A protein surface that mixes greasy side chains with lysines and small polar groups poses a problem of fit: a partner has to cover the nonpolar parts without crowding them or cutting charges off from water. The target here, cytochrome c from a Pelagibacteraceae bacterium, offers such a surface, formed mostly by helices. The starting design is a helical minibinder of 90 residues.

Target sequence: MAFSHEMIVADMTSNEIIKQRQGNMSKIKAFSTKMYPLTMSGEFDEINKINNDLLHVAKEFKLLFPEGSQGGKASSLIWEDRETFNLYIDNFINSIESIGISIENVDSVNLIENFNIMASNCGNCHKKFKN

Starting binder: MISYKEFQEEFNKKFDEGVENDKSLEEIVEELFNATLKEVEEDEMTEEEKKDAEETFELLLEMIKKGEGNREDVKNFLLFLLFMEKYFNL

Computed backbone of the complex, before any changes:
């Protein structure tokens, strides 16, 4: 269940948290680049399956910056300006949810636009919060 | 680091230059992908990330050979791929 993930983070060391969020970032990239070509082949059921996994990983990623986990490629600004960081992550999560809505509506034009919005949100967050 | 829109503008210029110079779609894709990998330091990519990038690149080349997707679809996929490879490996 999703709630067990929150309990798992509370039991993790700082090094385990850093490794986990780096792994989540790699998964986000892999899922995103796998989904894009499926839009061209019309494999909407497969896109939806991958998008659900992407959403889960993105929501988990948001929780992997607790106080005391400073390190890796994460800028200390995340802990200094949490509100802005959460806003950028929420914008990213919202774009993933919008991809899901586009799939439900079988709206391939809006689907491609939401991939572009997702890439833009990734860039904005990395520009400010990644060393 | 530049915004996705700024990256898109630079990408479109390079892509359109290849078209104007009568390069095949495969040639343009190979040149732009290889240029992007040159910019990304290899010691900043894991072996798994390098493998995933190469597999995605080969998928794009296979799509071109099979005639899957029009030129604009290939252009937009390449744009997305190169941005993700350049900025998610940093």

Every structure and every verdict on binding comes from computation, not measurement. Each round alters the baseline, meaning the best design so far, and substitutions always refer to the binder.

Round 1 makes Tyr4Ser/Tyr87Trp. What the pair does, basically, is reduce predicted binding. In helix 1, Tyr4 rests against target Asn116, Ala119 and Ser120, whereas serine holds no lasting contact. In helix 4, Trp87 keeps a backbone hydrogen bond to target His126 and adds one to Lys130. Elsewhere, binder Met1, Phe77 and Phe80 lose contact with target His126, Met40 and Tyr36, respectively. The lost packing may outweigh the new bond, and the baseline stays.

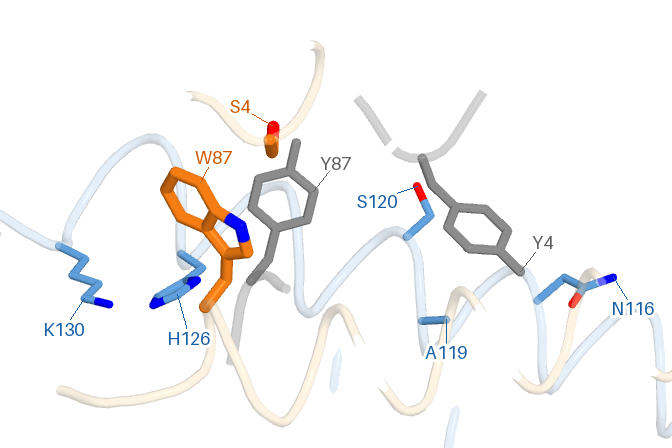
Tyr4Ser/Tyr87Trp, with old side chains in gray, new ones in orange, and target Asn116, Ala119, Ser120, His126 and Lys130 in blue. The close-ups each come from a single predicted structure, whose polar contacts are dashed; the description keeps to bonds found in a majority of the models.

Round 2 tries Phe88Ala, after which the binder is expected to gain affinity over the baseline. In the tail beyond helix 4, Phe88 lies against target Met25, Lys29, Cys122 and His126, all of which alanine only grazes. However, binder Leu90 now settles onto target Met25, suggesting that removing the ring lets the tail sit more comfortably. Ala88 is carried forward.

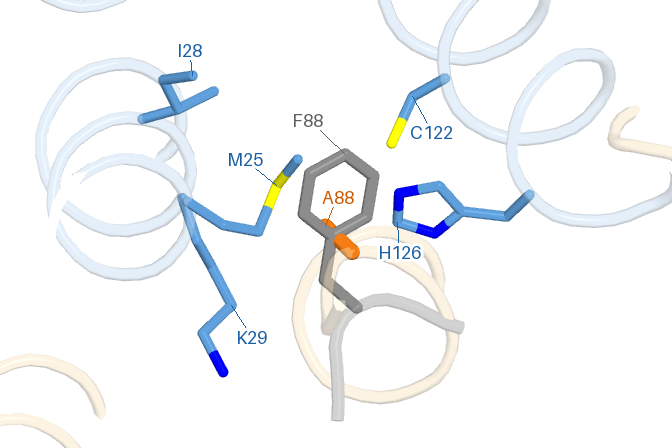
Phe88Ala beside target Met25, Ile28, Lys29, Cys122 and His126.

Round 3 puts Met63Leu/Leu90Phe on the binder; modelled affinity increases relative to the baseline. Leu63 in helix 3 covers target Pro37 and Met40, just as methionine does. At the end of the chain, Phe90 extends beyond target Met25 to Phe61, Phe65, Ala74, Ile78, His126, Phe129 and Lys130. Binder Glu49 also gains a salt bridge to target Lys29, while binder Tyr4 loses a hydrogen bond to target Asn116. Seating a ring in an aromatic pocket is the likeliest benefit, although neither substitution is tested alone. Both are kept.

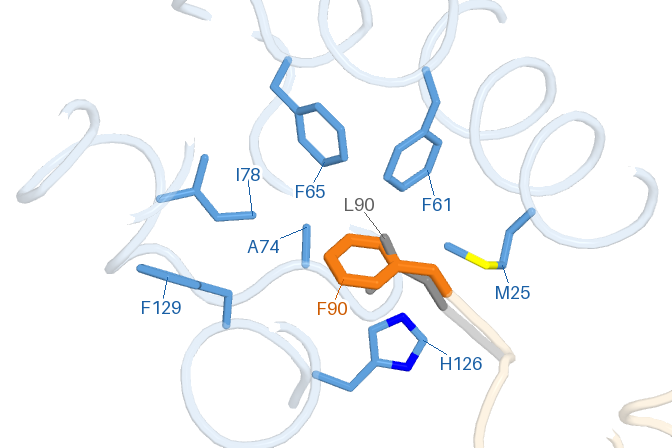
Leu90Phe among target Met25, Phe61, Phe65, Ala74, Ile78, His126 and Phe129.

Introduced in round 4, Met1Tyr/Phe77Trp is a predicted setback for binding. The N-terminal Met1 touches target Gly123, His126 and Lys127, which tyrosine trades for Lys130. Trp77 in helix 4 meets the same target residues as phenylalanine, Tyr36, Pro37 and Met40, so its bulk finds no new partner. Either change could be the cost, despite an added contact between binder Phe80 and target Met118. Neither is retained.

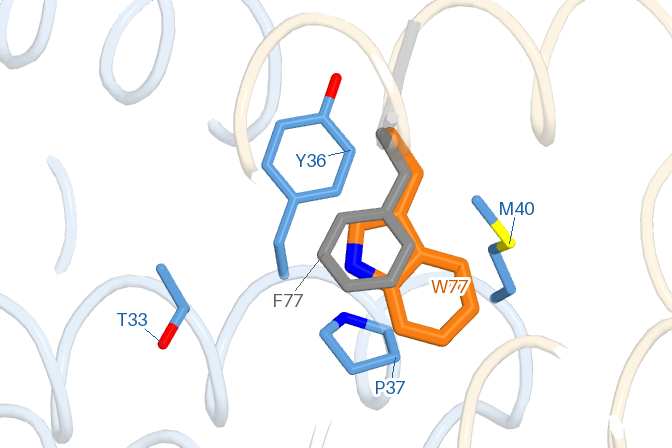
Phe77Trp facing target Thr33, Tyr36, Pro37 and Met40.

Round 5 brings Glu68Ile/Phe83Ala, and there is reason to expect that it makes binding stronger. Glu68, in a loop, only skims target Met40 and Ser41, while isoleucine gives Met40 a nonpolar partner. In helix 4, Phe83 covers target Ala119 and Gly123, but alanine scarcely reaches Ala119. Binder Tyr87 now leans on target Cys122 and Gly123, perhaps using the vacated room, while binder Met1 and Tyr4 shed some contacts. The credit cannot be divided, and both substitutions join the baseline.

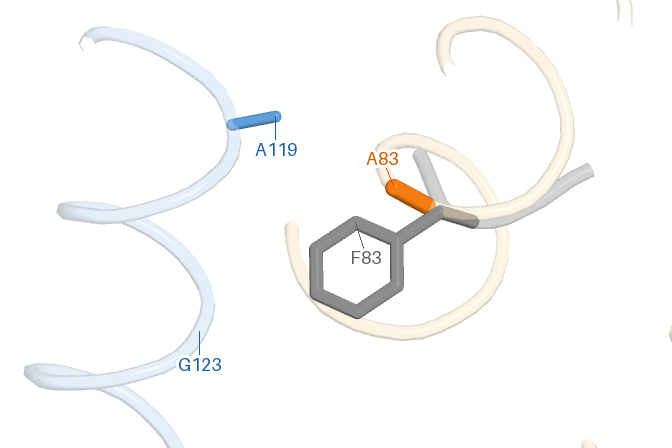
Phe83Ala opposite target Ala119 and Gly123.

Round 6 tests Lys66Asn, which in silico should not appreciably alter affinity. Neither side chain at this helix 3 position stays in touch with the target, so removing the charge presumably has little to disturb. The baseline keeps Lys66.

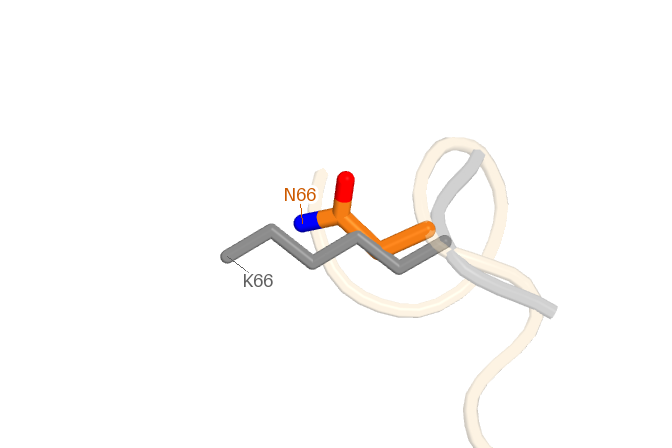
Lys66Asn, with no target residue near enough to be drawn.

Round 7 makes Ala88Phe. What this reversal does is sharply reduce computed binding. Alanine in the current baseline sits against target Lys29, and the restored ring also reaches Met25, Ile28, Phe92 and Cys122. Yet binder Met84 leaves target Ala119, and binder Asn89 loses its hydrogen bond to target Lys29. As round 2 also suggests, a large residue can collect contacts at its neighbours' expense. Ala88 stays.

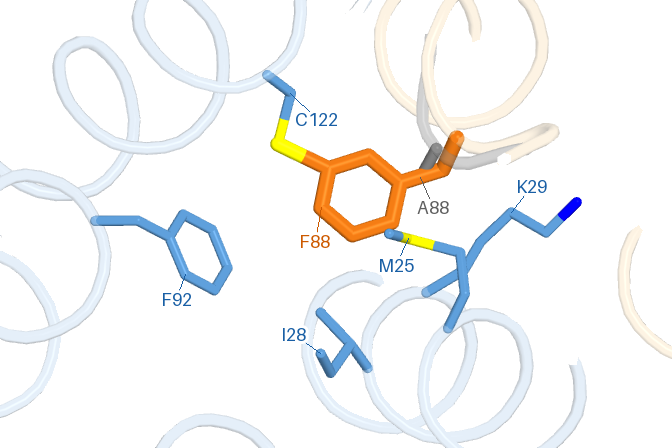
Ala88Phe with target Met25, Ile28, Lys29, Phe92 and Cys122.

After Leu81Met/Tyr87Gln in round 8, the binder is predicted to show a large loss in affinity. Position 81 in helix 4 touches target Thr33 with either side chain. Tyr87 spreads across target Cys122, Gly123 and His126, whereas glutamine packs only against Cys122 and hydrogen bonds to the Gly123 backbone. Binder Glu49 and Asn89 also lose contacts with target Lys29. A flexible amide may be a poor replacement for a flat ring, though Met81 could contribute. The pair is dropped.

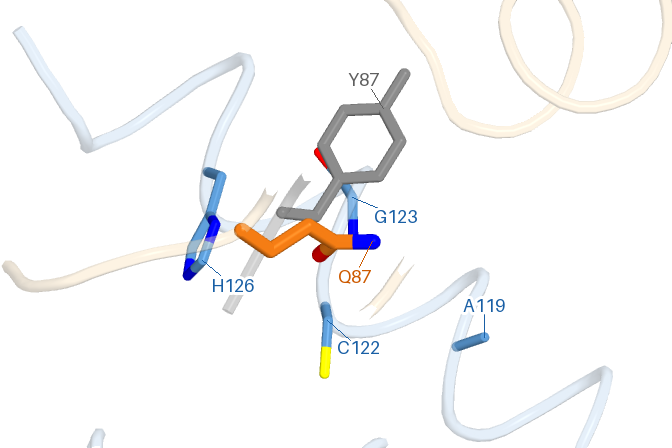
Tyr87Gln near target Ala119, Cys122, Gly123 and His126.

Round 9 places Phe80Ser/Tyr87Glu on the binder; predicted affinity falls far below the baseline. Phe80 in helix 4 normally nestles among target Ser32, Thr33, Tyr36, Phe115, Met118 and Ala119, while Tyr87 covers the patch around target Gly123. The variant cannot be placed reliably on the target, so its contacts are unknown. Swapping both rings for polar groups probably removes much of the surface that drives association. The baseline is unchanged.

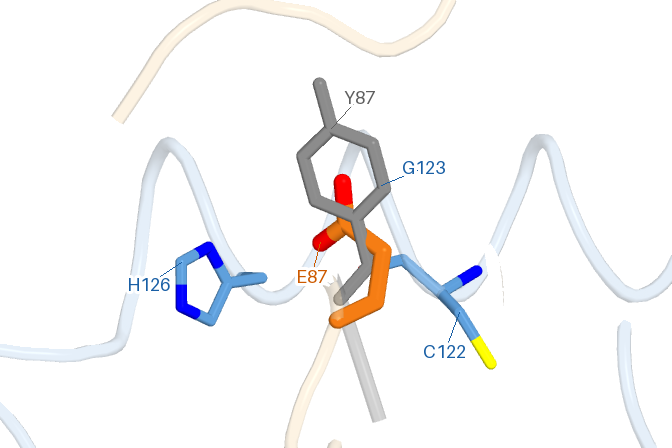
Tyr87Glu, overlaid on the earlier design's pose, with target Cys122, Gly123 and His126.

Introduced in round 10, Asn76Asp/Phe80Ser is a severe setback for modelled binding. Asn76 in helix 4 merely brushes target Tyr36, in contrast to the extensive packing of Phe80. Again no trustworthy bound arrangement emerges. Because this round and the previous one share Phe80Ser, that ring looks like an anchor, although the accompanying acidic substitutions may do harm too. Both changes are discarded.

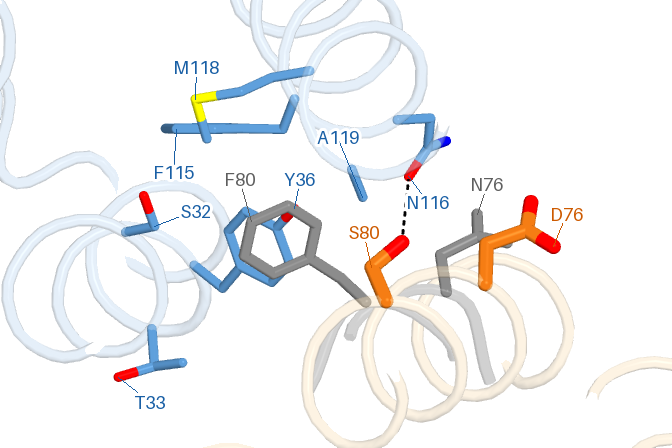
Asn76Asp/Phe80Ser with target Ser32, Thr33, Tyr36, Phe115, Asn116, Met118 and Ala119.

Round 11 tries Glu49Asp, and there is reason to expect binding that is neither stronger nor weaker. Glu49 in helix 3 hydrogen bonds to target Ser26 and lies along Ser26 and Lys29. The shorter aspartate keeps the bond and the charge but gives up the packing, which apparently matters little. Glu49 remains.

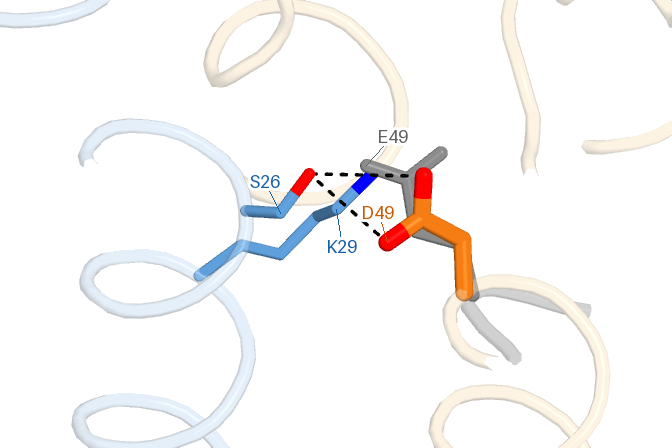
Glu49Asp next to target Ser26 and Lys29.

In silico, the round 12 pair Met1Asp/Glu85Met should leave affinity about where it is. Asp1 replaces packing against target His126 with a hydrogen bond. In helix 4, Glu85 forms a salt bridge with target Lys29, which methionine hardly contacts. Among other shifts, binder Asp43 gains a backbone hydrogen bond to target Lys73, and binder Met84 loses some packing. The gains and losses may cancel, or each may be small. The baseline stands.

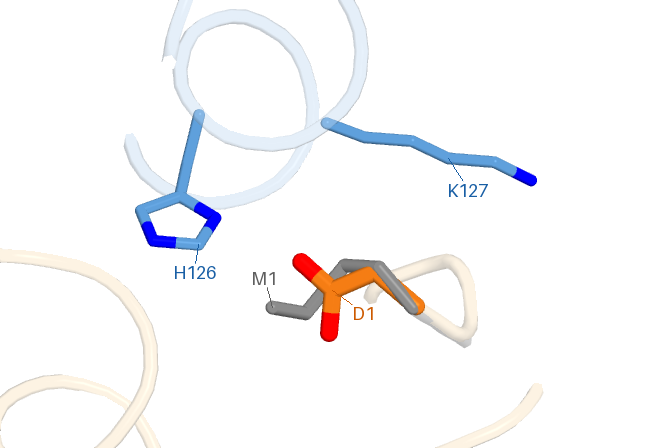
Met1Asp beside target His126 and Lys127.

Round 13 makes Met84Thr. What it does, in essence, is greatly reduce predicted binding. From helix 4, methionine stretches across target Lys29, Thr33 and Ala119, while threonine reaches only Thr33. As a lone substitution, this implicates position 84 directly. A short, polar, branched side chain probably leaves a gap, and it is also less suited to a helix. Met84 is retained.

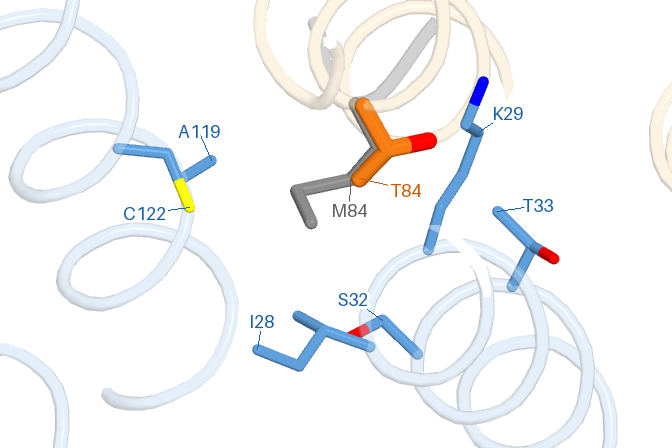
Met84Thr among target Ile28, Lys29, Ser32, Thr33, Ala119 and Cys122.

After Asn76Val/Ala88Tyr in round 14, the binder is expected to lose much of the baseline's affinity. Val76 makes only glancing contact with target Tyr36, Ile112 and Asn116. Tyr88, for all its size, packs against just target Lys29, as alanine does. Meanwhile binder Met1, Glu49 and Met84 lose packing with target His126, Lys29 and Ala119, respectively. The Met84 loss echoes round 7 and points to crowding at position 88, without clearing Val76. Neither is adopted.

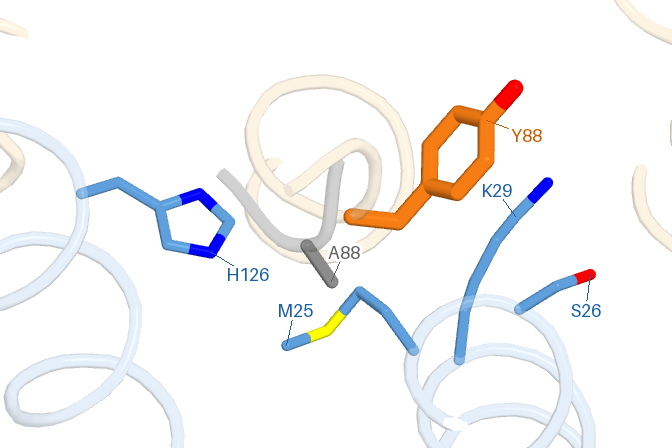
Ala88Tyr with target Met25, Ser26, Lys29 and His126.

Round 15 puts Glu49Arg/Tyr87Thr on the binder; computed affinity decreases relative to the baseline. Arginine forfeits the hydrogen bond to target Ser26 and brings a like charge near Lys29. Threonine still meets target Cys122 and His126 but misses Gly123. Binder Glu41 and Asp43 gain salt bridges to target Lys73, evidently too little to compensate. Charge reversal, loss of the ring or both may be responsible, and the baseline holds.

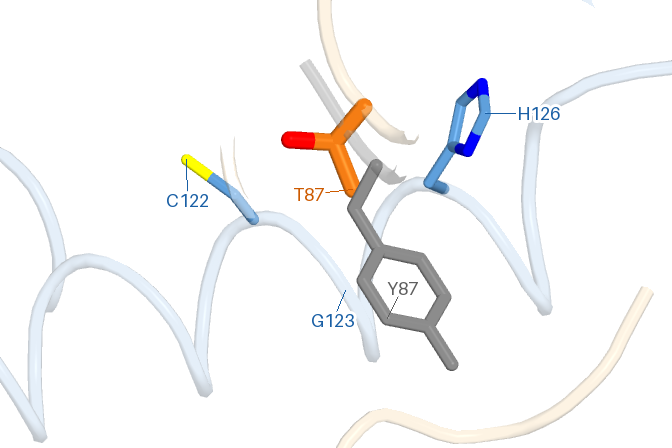
Tyr87Thr facing target Cys122, Gly123 and His126.

Introduced in round 16, Thr56Met/Tyr87Phe is a predicted improvement for binding. Thr56 in helix 3 scarcely reaches target Thr33, whereas the longer methionine lies against both Thr33 and Lys34, whose side chains offer nonpolar carbon as well as polar groups. Phe87 preserves the contacts with target Cys122, Gly123 and His126, so the hydroxyl appears dispensable. Binder Met1 also regains target Lys127. Longer reach or a less polar ring could explain the gain, and both substitutions are carried forward.

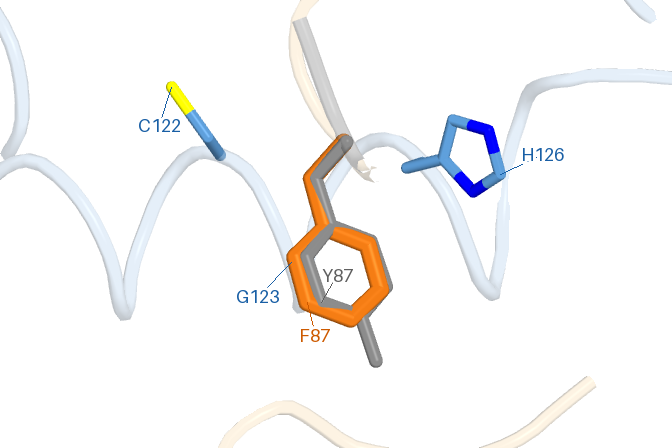
Tyr87Phe facing target Cys122, Gly123 and His126.

Round 17 tests Leu59Ile/Glu85Met, and there is reason to expect that it makes binding weaker. Ile59 in helix 3 touches target Pro37, as leucine does. Met85 again gives up the salt bridge to target Lys29, although binder Ala88 gains a backbone hydrogen bond to that lysine. Since Glu85Met belongs to a neutral pair in round 12, the contacts do not settle whether the lost charge or the altered branching is at fault. Both are set aside.

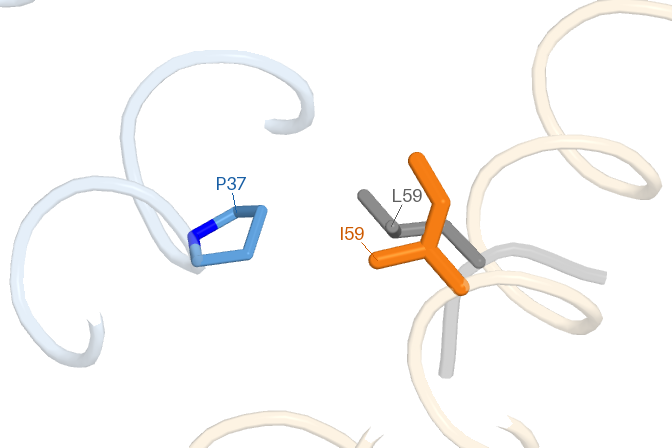
Leu59Ile beside target Pro37.

The best design overall is the baseline from round 16, which is predicted to bind far better than the start and has a confidently modelled interface. It carries Thr56Met/Met63Leu/Glu68Ile/Phe83Ala/Tyr87Phe/Phe88Ala/Leu90Phe.

Final binder: MISYKEFQEEFNKKFDEGVENDKSLEEIVEELFNATLKEVEEDEMTEEEKKDAEEMFELLLELIKKGIGNREDVKNFLLFLLAMEKFANF

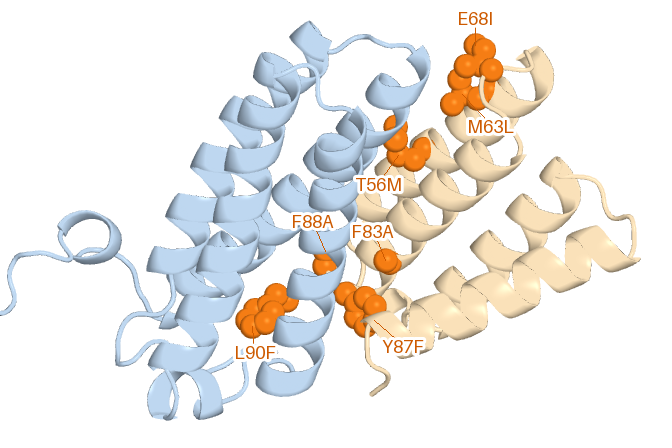
The final complex, with the target in pale blue, the binder in pale orange and side chains that differ from the start as orange spheres.

Against this target, the predictions favor a nonpolar ridge along helix 4 and the tail. It wants an aromatic ring at binder position 80, between target Tyr36 and Phe115, and a long, flexible methionine at 84. It also favors phenylalanine or tyrosine at 87, over target Cys122 and Gly123, and phenylalanine at 90, in the pocket lined by target Phe61, Phe65 and Phe129. Of these, only Met84 is tested alone; the others are inferred from paired substitutions. Small residues belong between the large ones, with alanine clearly preferred at 88 and plausibly at 83.

Around that ridge, the favored design sets hydrophobic side chains at binder positions 56, 59, 63, 77 and 81 against the target stretch from Thr33 to Met40. It keeps Tyr4 over target Ala119 and Ser120, and acidic residues at 49 and 85 near target Ser26 and Lys29, though the evidence for 85 is mixed. The predictions argue against bulky rings at 88 and small or polar replacements at 80, 84 and 87, and more tentatively against tryptophan at 77 or 87 and a positive charge at 49.